# Side-chain swaps in an antibody Fv against a response regulator receiver domain

The target was a response regulator receiver domain-containing protein from Acidobacteriota. Its site combined helices and adjoining loops, presenting acidic, basic and hydrophobic side chains to an antibody Fv. Nothing here was measured; structures and outcomes alike were predicted.

Target sequence: MSEIAATAPSKPRVLVADDEQVIANTLAIILNQAGFEARAVYSGEKAIECLDSFQPNMLISDVIMTGMTGIEAAIATRAKMPNCKILLFSGQAATADLLEKARALGHEFEILAKPVHPTDLLAKLRS

Starting Fv: VH: EVQLVQSGAEVKKPGESLKISCKGSGYDFIRYYIGWVRQMPGKGLEWMGIISQNVSLIRYSPSFQGQVTISADKSITTAYLQWSSLKASDTAMYYCARLRVFDDLYYDYWGQGTLVTVSS VL: DIVMTQTPLSSPVTLGQPASISCRSSQSLLAPTGNNYLSWLQQRPGQPPRLLIYKASNRFSGVPDRFSGSGAGTDFTLKISRVEAEDVGVYYCMQLFQVPFTFGGGTKVEIK

Binder residues carry HC for the heavy chain or LC for the light chain, and unprefixed residues belong to the target. Numbering is sequential along each chain, not by an antibody scheme.

In the starting design, which served as the first lead, the heavy-chain loops reached G67, E72, I75 and H107. CDR-L1 gathered around E100, CDR-L3 met R103 and A104, and both chains enclosed L105.

## HC F102I, LC F97L and LC V99I

These three swaps likely made the Fv a looser binder than the current lead. The original residues had rested against E72, R103 and L105, respectively. The variant could not be placed reliably on the target, and no single swap could be blamed.

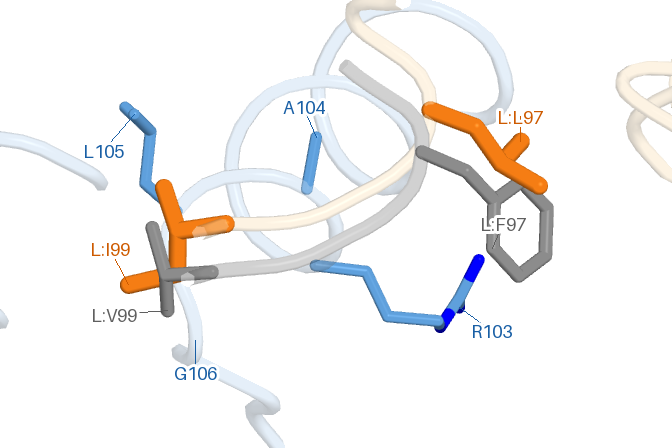
LC V99I and LC F97L near R103, A104 and L105, with old side chains gray, new ones orange and target residues blue. Each close-up shows one of several predicted models, with close polar atoms joined by dashes; some don't hold up in repeat predictions, and the text doesn't count them.

## HC Y33F

With HC Y33F in place, the Fv was predicted to bind far worse. This CDR-H1 tyrosine had lain against L105. Phenylalanine lacks only the hydroxyl, which suggested a role for that group, but the variant gave no dependable pose to explain it.

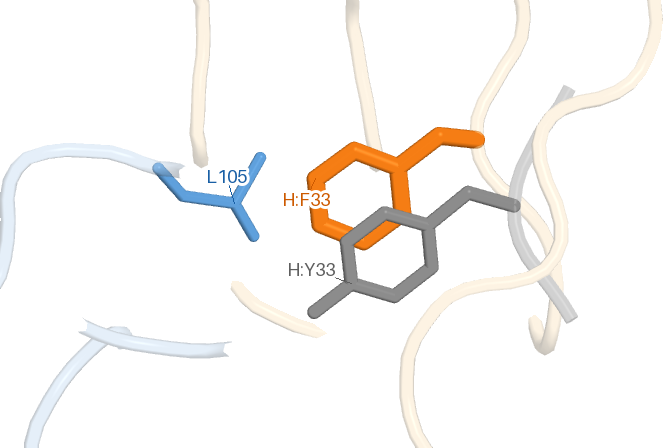
HC Y33F beside L105.

## LC F97E

For LC F97E, the computed verdict was weaker binding. The phenylalanine had packed against R103 while its backbone hydrogen-bonded to it. Glutamate could in principle pair with arginine, but the modelled complex was too uncertain to show such a pair or explain the loss.

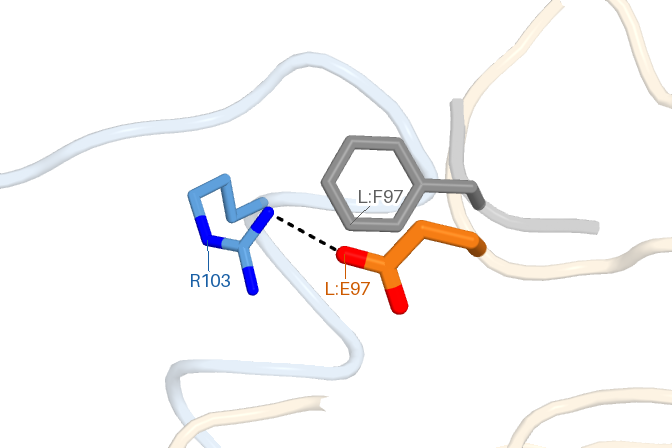
LC F97E beside R103.

## LC T33S

According to the prediction, LC T33S made the Fv about as good at holding the target. Serine kept both backbone and side-chain hydrogen bonds to E100 while giving up threonine's packing there. The methyl group therefore appeared dispensable, and the lead stayed unchanged.

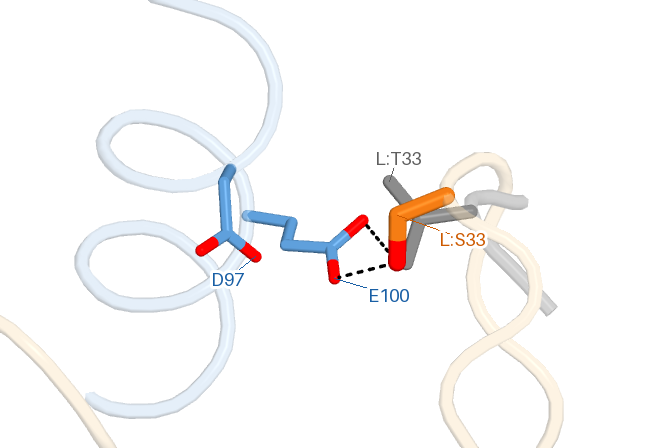
LC T33S near D97 and E100.

## HC N54Y

Consider HC N54Y, which improved predicted binding. In CDR-H2, asparagine had only grazed M68. Tyrosine lay against M68 and E72 and hydrogen-bonded to E45, so its greater reach probably engaged surface that asparagine had left unused. This variant became the current lead.

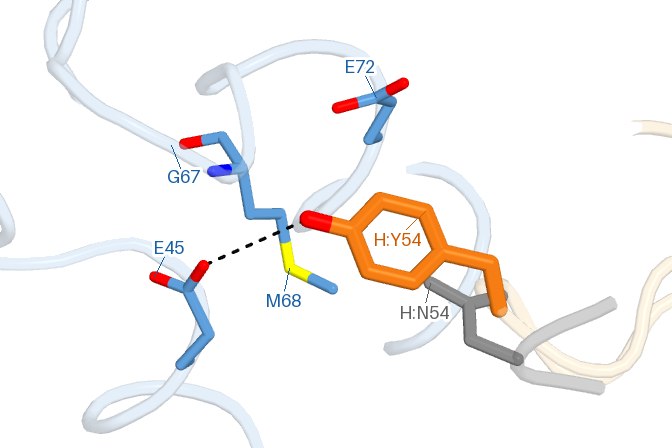
HC N54Y among E45, M68 and E72.

## LC F97Y

LC F97Y likely left binding neither tighter nor looser. Tyrosine preserved the packing and backbone hydrogen bond with R103, and its hydroxyl found no target partner. Elsewhere, HC R31 lost its salt bridge to E72 and HC V55 its contact with A76, without evident cost. The swap was not retained.

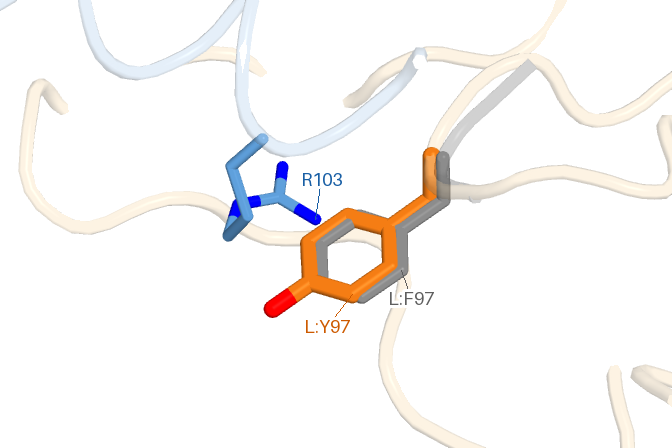
LC F97Y beside R103.

## LC Y37H

With LC Y37H in place, modelled binding stayed about the same. Histidine, another polar ring, reproduced tyrosine's hydrogen bond and packing with E100, although LC T33 lost its backbone bond to that glutamate. The lead kept its tyrosine.

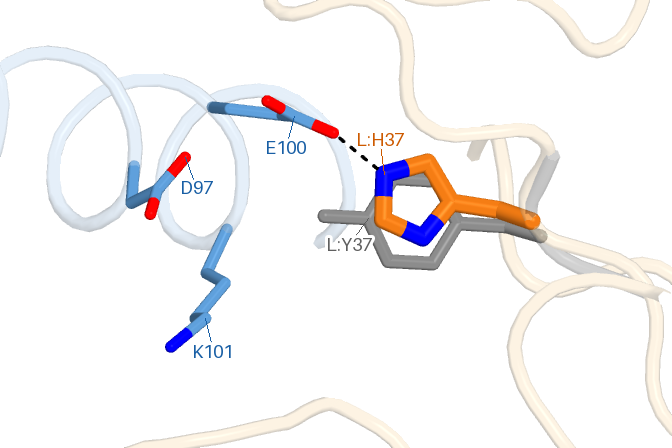
LC Y37H near D97, E100 and K101.

## HC I30T, LC A31G and LC T33S

For this combination, the prediction was weakened binding. HC I30 had made no lasting contact, and threonine merely brushed E72. Both light-chain swaps removed methyl groups and reduced packing around E100, while HC F102 gained contact with I71. Since LC T33S alone had been tolerated, the cost probably lay in the other swaps or their combination.

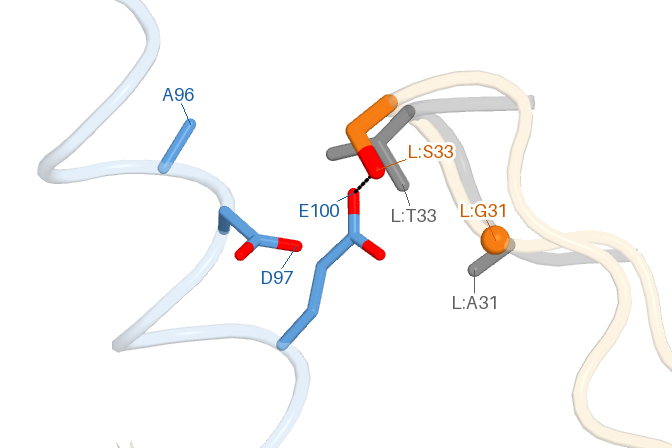
LC T33S and LC A31G near A96, D97 and E100.

## HC Y54R

According to the prediction, HC Y54R made the Fv better at holding the target. Arginine still packed against M68 and E72, but exchanged the E45 hydrogen bond for a salt bridge to E72, which HC R31 relinquished. HC F102 also gained contacts with I71, L98 and A102. A long cationic side chain seemed to suit this acidic patch, and the variant became the current lead.

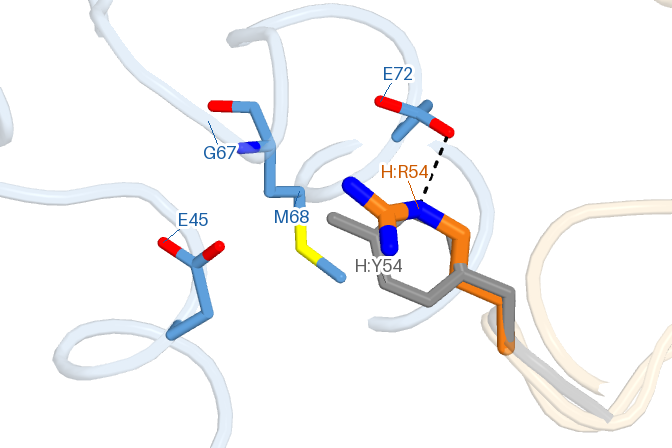
HC Y54R among E45, M68 and E72.

## LC T33K

Consider LC T33K, which sharply worsened predicted binding. Lysine retained the packing against A96 and E100 and the backbone bond, but lost the side-chain hydrogen bond to E100 and formed no salt bridge. Contacts from LC N35 to D97 and HC F102 to A102 also disappeared. Opposite charge was apparently no substitute for a short, well-placed hydroxyl.

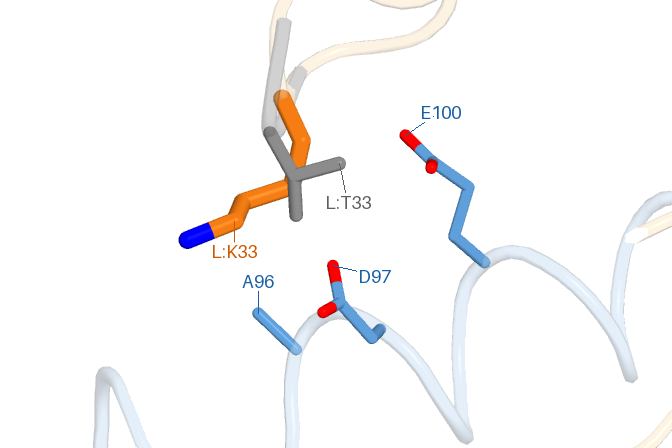
LC T33K near A96, D97 and E100.

## HC Y33W, LC N35R and LC V99T

Together these swaps were expected to make a much looser binder. LC R35 replaced hydrogen bonds to D97 and E100 with a salt bridge to D97. HC W33 and LC T99 kept their predecessors' contacts, but HC V101 parted from L105. Either the altered enclosure of L105 or the rearranged polar network could have been responsible.

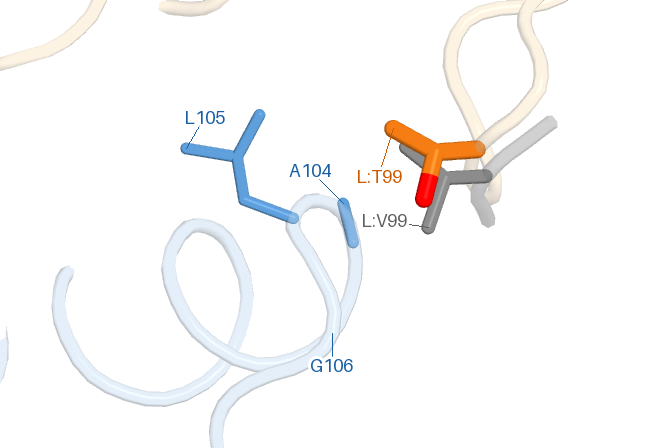
LC V99T near A104, L105 and G106.

## HC L57F

With HC L57F in place, the Fv was predicted to bind much as before. Phenylalanine in this CDR-H2 position covered I75 and H107 just as leucine had. The extra bulk seemed to add little, and the lead kept leucine.

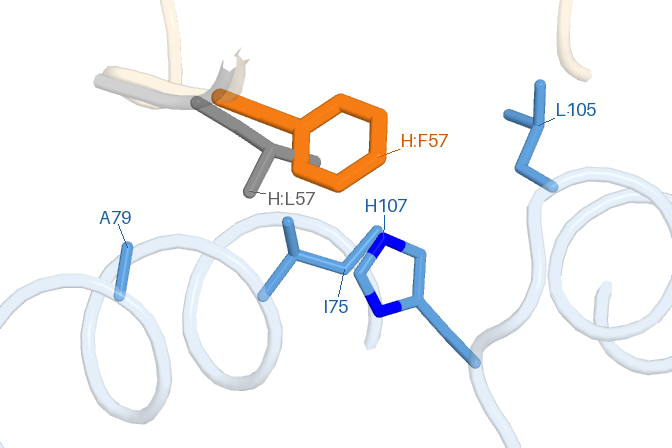
HC L57F near I75 and H107.

## HC R54Y, HC F102R and LC F97Y

For this trio, the computed verdict was improved binding. HC Y54 surrendered the E72 salt bridge but kept its packing and hydrogen-bonded to the M68 backbone. In CDR-H3, HC R102 shed phenylalanine's contacts with I71, L98 and A102, stayed against E72, and added a salt bridge to it and a hydrogen bond to the G67 backbone. LC Y97 held R103 as before.

Relocating the positive charge may have let arginine and tyrosine serve this patch together, although no variant isolated HC F102R. All three swaps passed into the current lead.

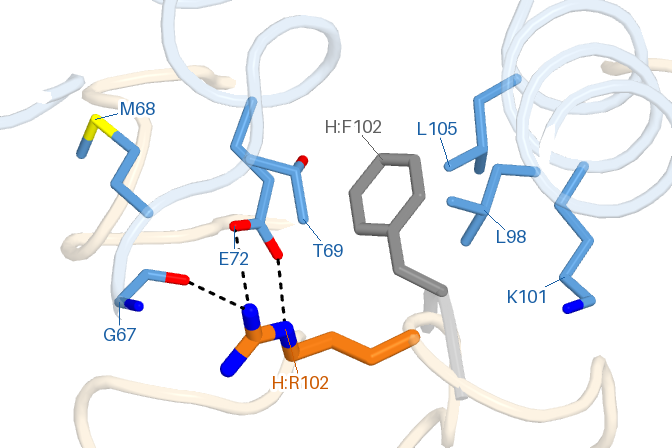
HC F102R near G67, M68, E72 and L98.

## LC Y97N

According to the prediction, LC Y97N left the Fv's hold essentially unchanged. Asparagine kept the backbone bond to R103 and replaced ring packing with a side-chain hydrogen bond, apparently an even exchange. Tyrosine remained in the lead.

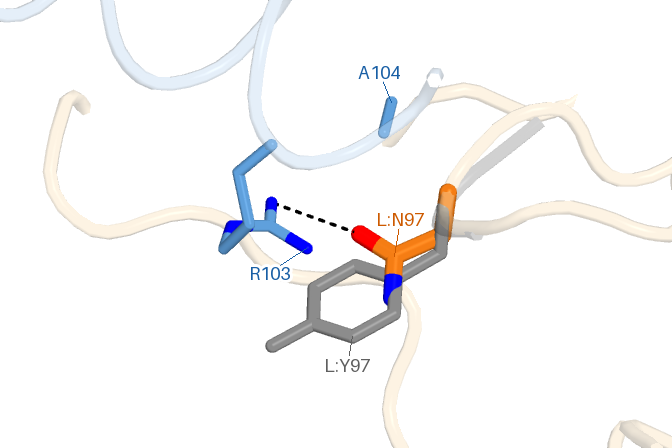
LC Y97N beside R103 and A104.

## LC T33N

Consider LC T33N, which worsened modelled binding. Asparagine hydrogen-bonded to D97 and still touched E100, but lost threonine's hydrogen bonds to E100 and its contact with A96. LC N35 and LC Y37 also lost their bonds to E100, suggesting that one swap had unsettled the surrounding network.

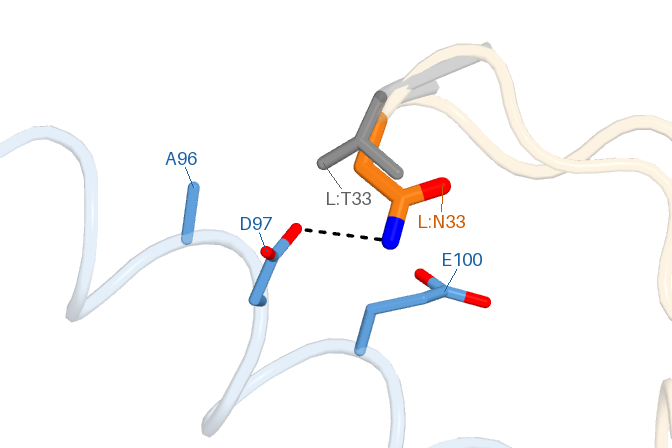
LC T33N near A96, D97 and E100.

## HC Y54N

HC Y54N likely made the Fv a looser binder than the current lead. Asparagine only skimmed M68 and E72 and lacked the bond to the M68 backbone. A new hydrogen bond from HC R59 to H107 did not make up the difference, again pointing to the value of reach at HC 54.

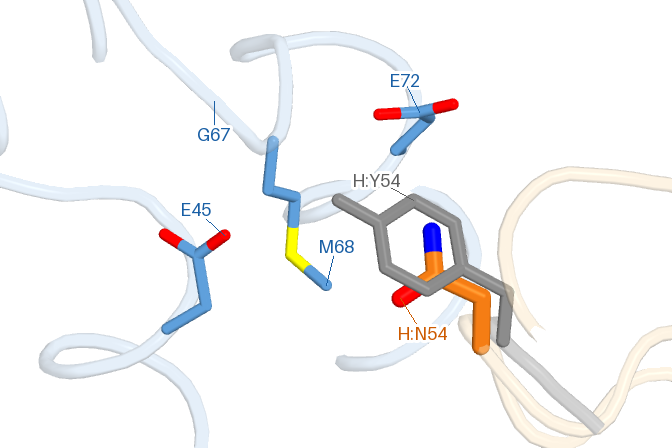
HC Y54N among E45, M68 and E72.

## HC D104Q, LC N35D and LC Y97K

With these swaps in place, the Fv was expected to bind far worse. HC 104 remained at the fringe of K101. LC D35 brought negative charge close to D97, and LC K97 brought positive charge close to R103. LC T33 lost its hold on E100 as CDR-L1 formed other contacts with D97 and E100. Repulsion was a plausible cause, though the swaps' shares could not be separated.

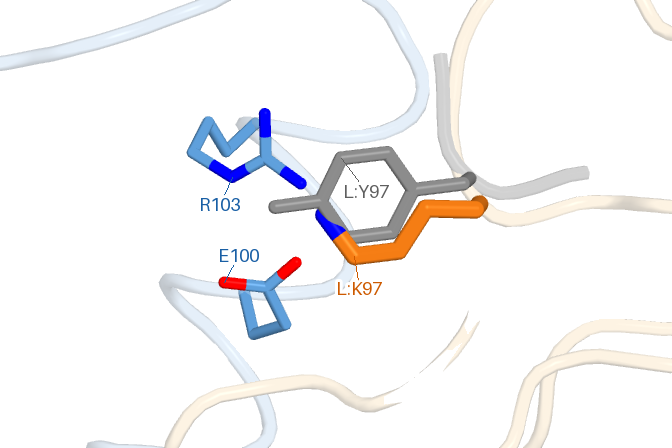
LC Y97K near E100 and R103.

## The final design

The best design was the lead formed by HC R54Y, HC F102R and LC F97Y. It differed from the start by HC N54Y, HC F102R and LC F97Y, and was predicted to bind far better, with a confidently modelled interface.

Final Fv: VH: EVQLVQSGAEVKKPGESLKISCKGSGYDFIRYYIGWVRQMPGKGLEWMGIISQYVSLIRYSPSFQGQVTISADKSITTAYLQWSSLKASDTAMYYCARLRVRDDLYYDYWGQGTLVTVSS VL: DIVMTQTPLSSPVTLGQPASISCRSSQSLLAPTGNNYLSWLQQRPGQPPRLLIYKASNRFSGVPDRFSGSGAGTDFTLKISRVEAEDVGVYYCMQLYQVPFTFGGGTKVEIK

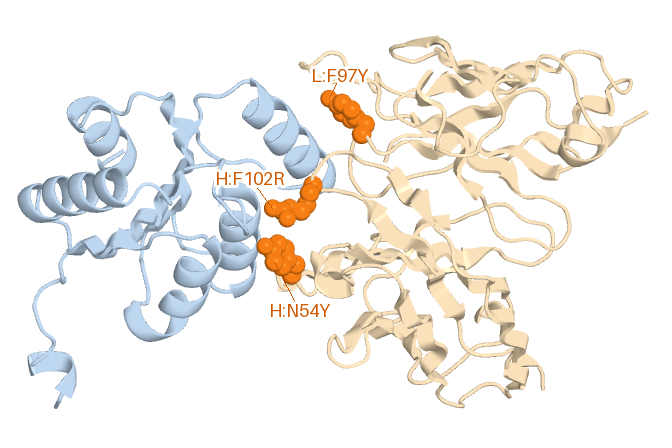
The final complex, with the target pale blue, the binder pale orange and side chains that differ from the start as orange spheres.

## What this target wanted from a binder

Around G67, M68 and E72, the predictions favored long side chains combining packing with polar bonds. Tyrosine or arginine outperformed asparagine at HC 54, and the best arrangement paired HC Y54 with HC R102.

At E100, they favored a small hydroxyl-bearing residue at LC 33, threonine or serine, supported by LC A31, LC N35 and a polar ring at LC 37. L105 stayed enclosed by HC Y33, HC V101, LC V99 and LC F101, while leucine or phenylalanine at HC 57 covered I75 and H107. Beside R103, LC 97 accepted an aromatic ring or asparagine.

The predictions disfavored removing the HC Y33 hydroxyl, placing lysine or asparagine at LC 33, and putting glutamate at LC 97. Like charges beside D97 and R103 also looked unfavorable, though they were tested only together. Opposite charge alone was no guarantee: it accompanied predicted gains only at E72, where arginine both packed and formed a salt bridge.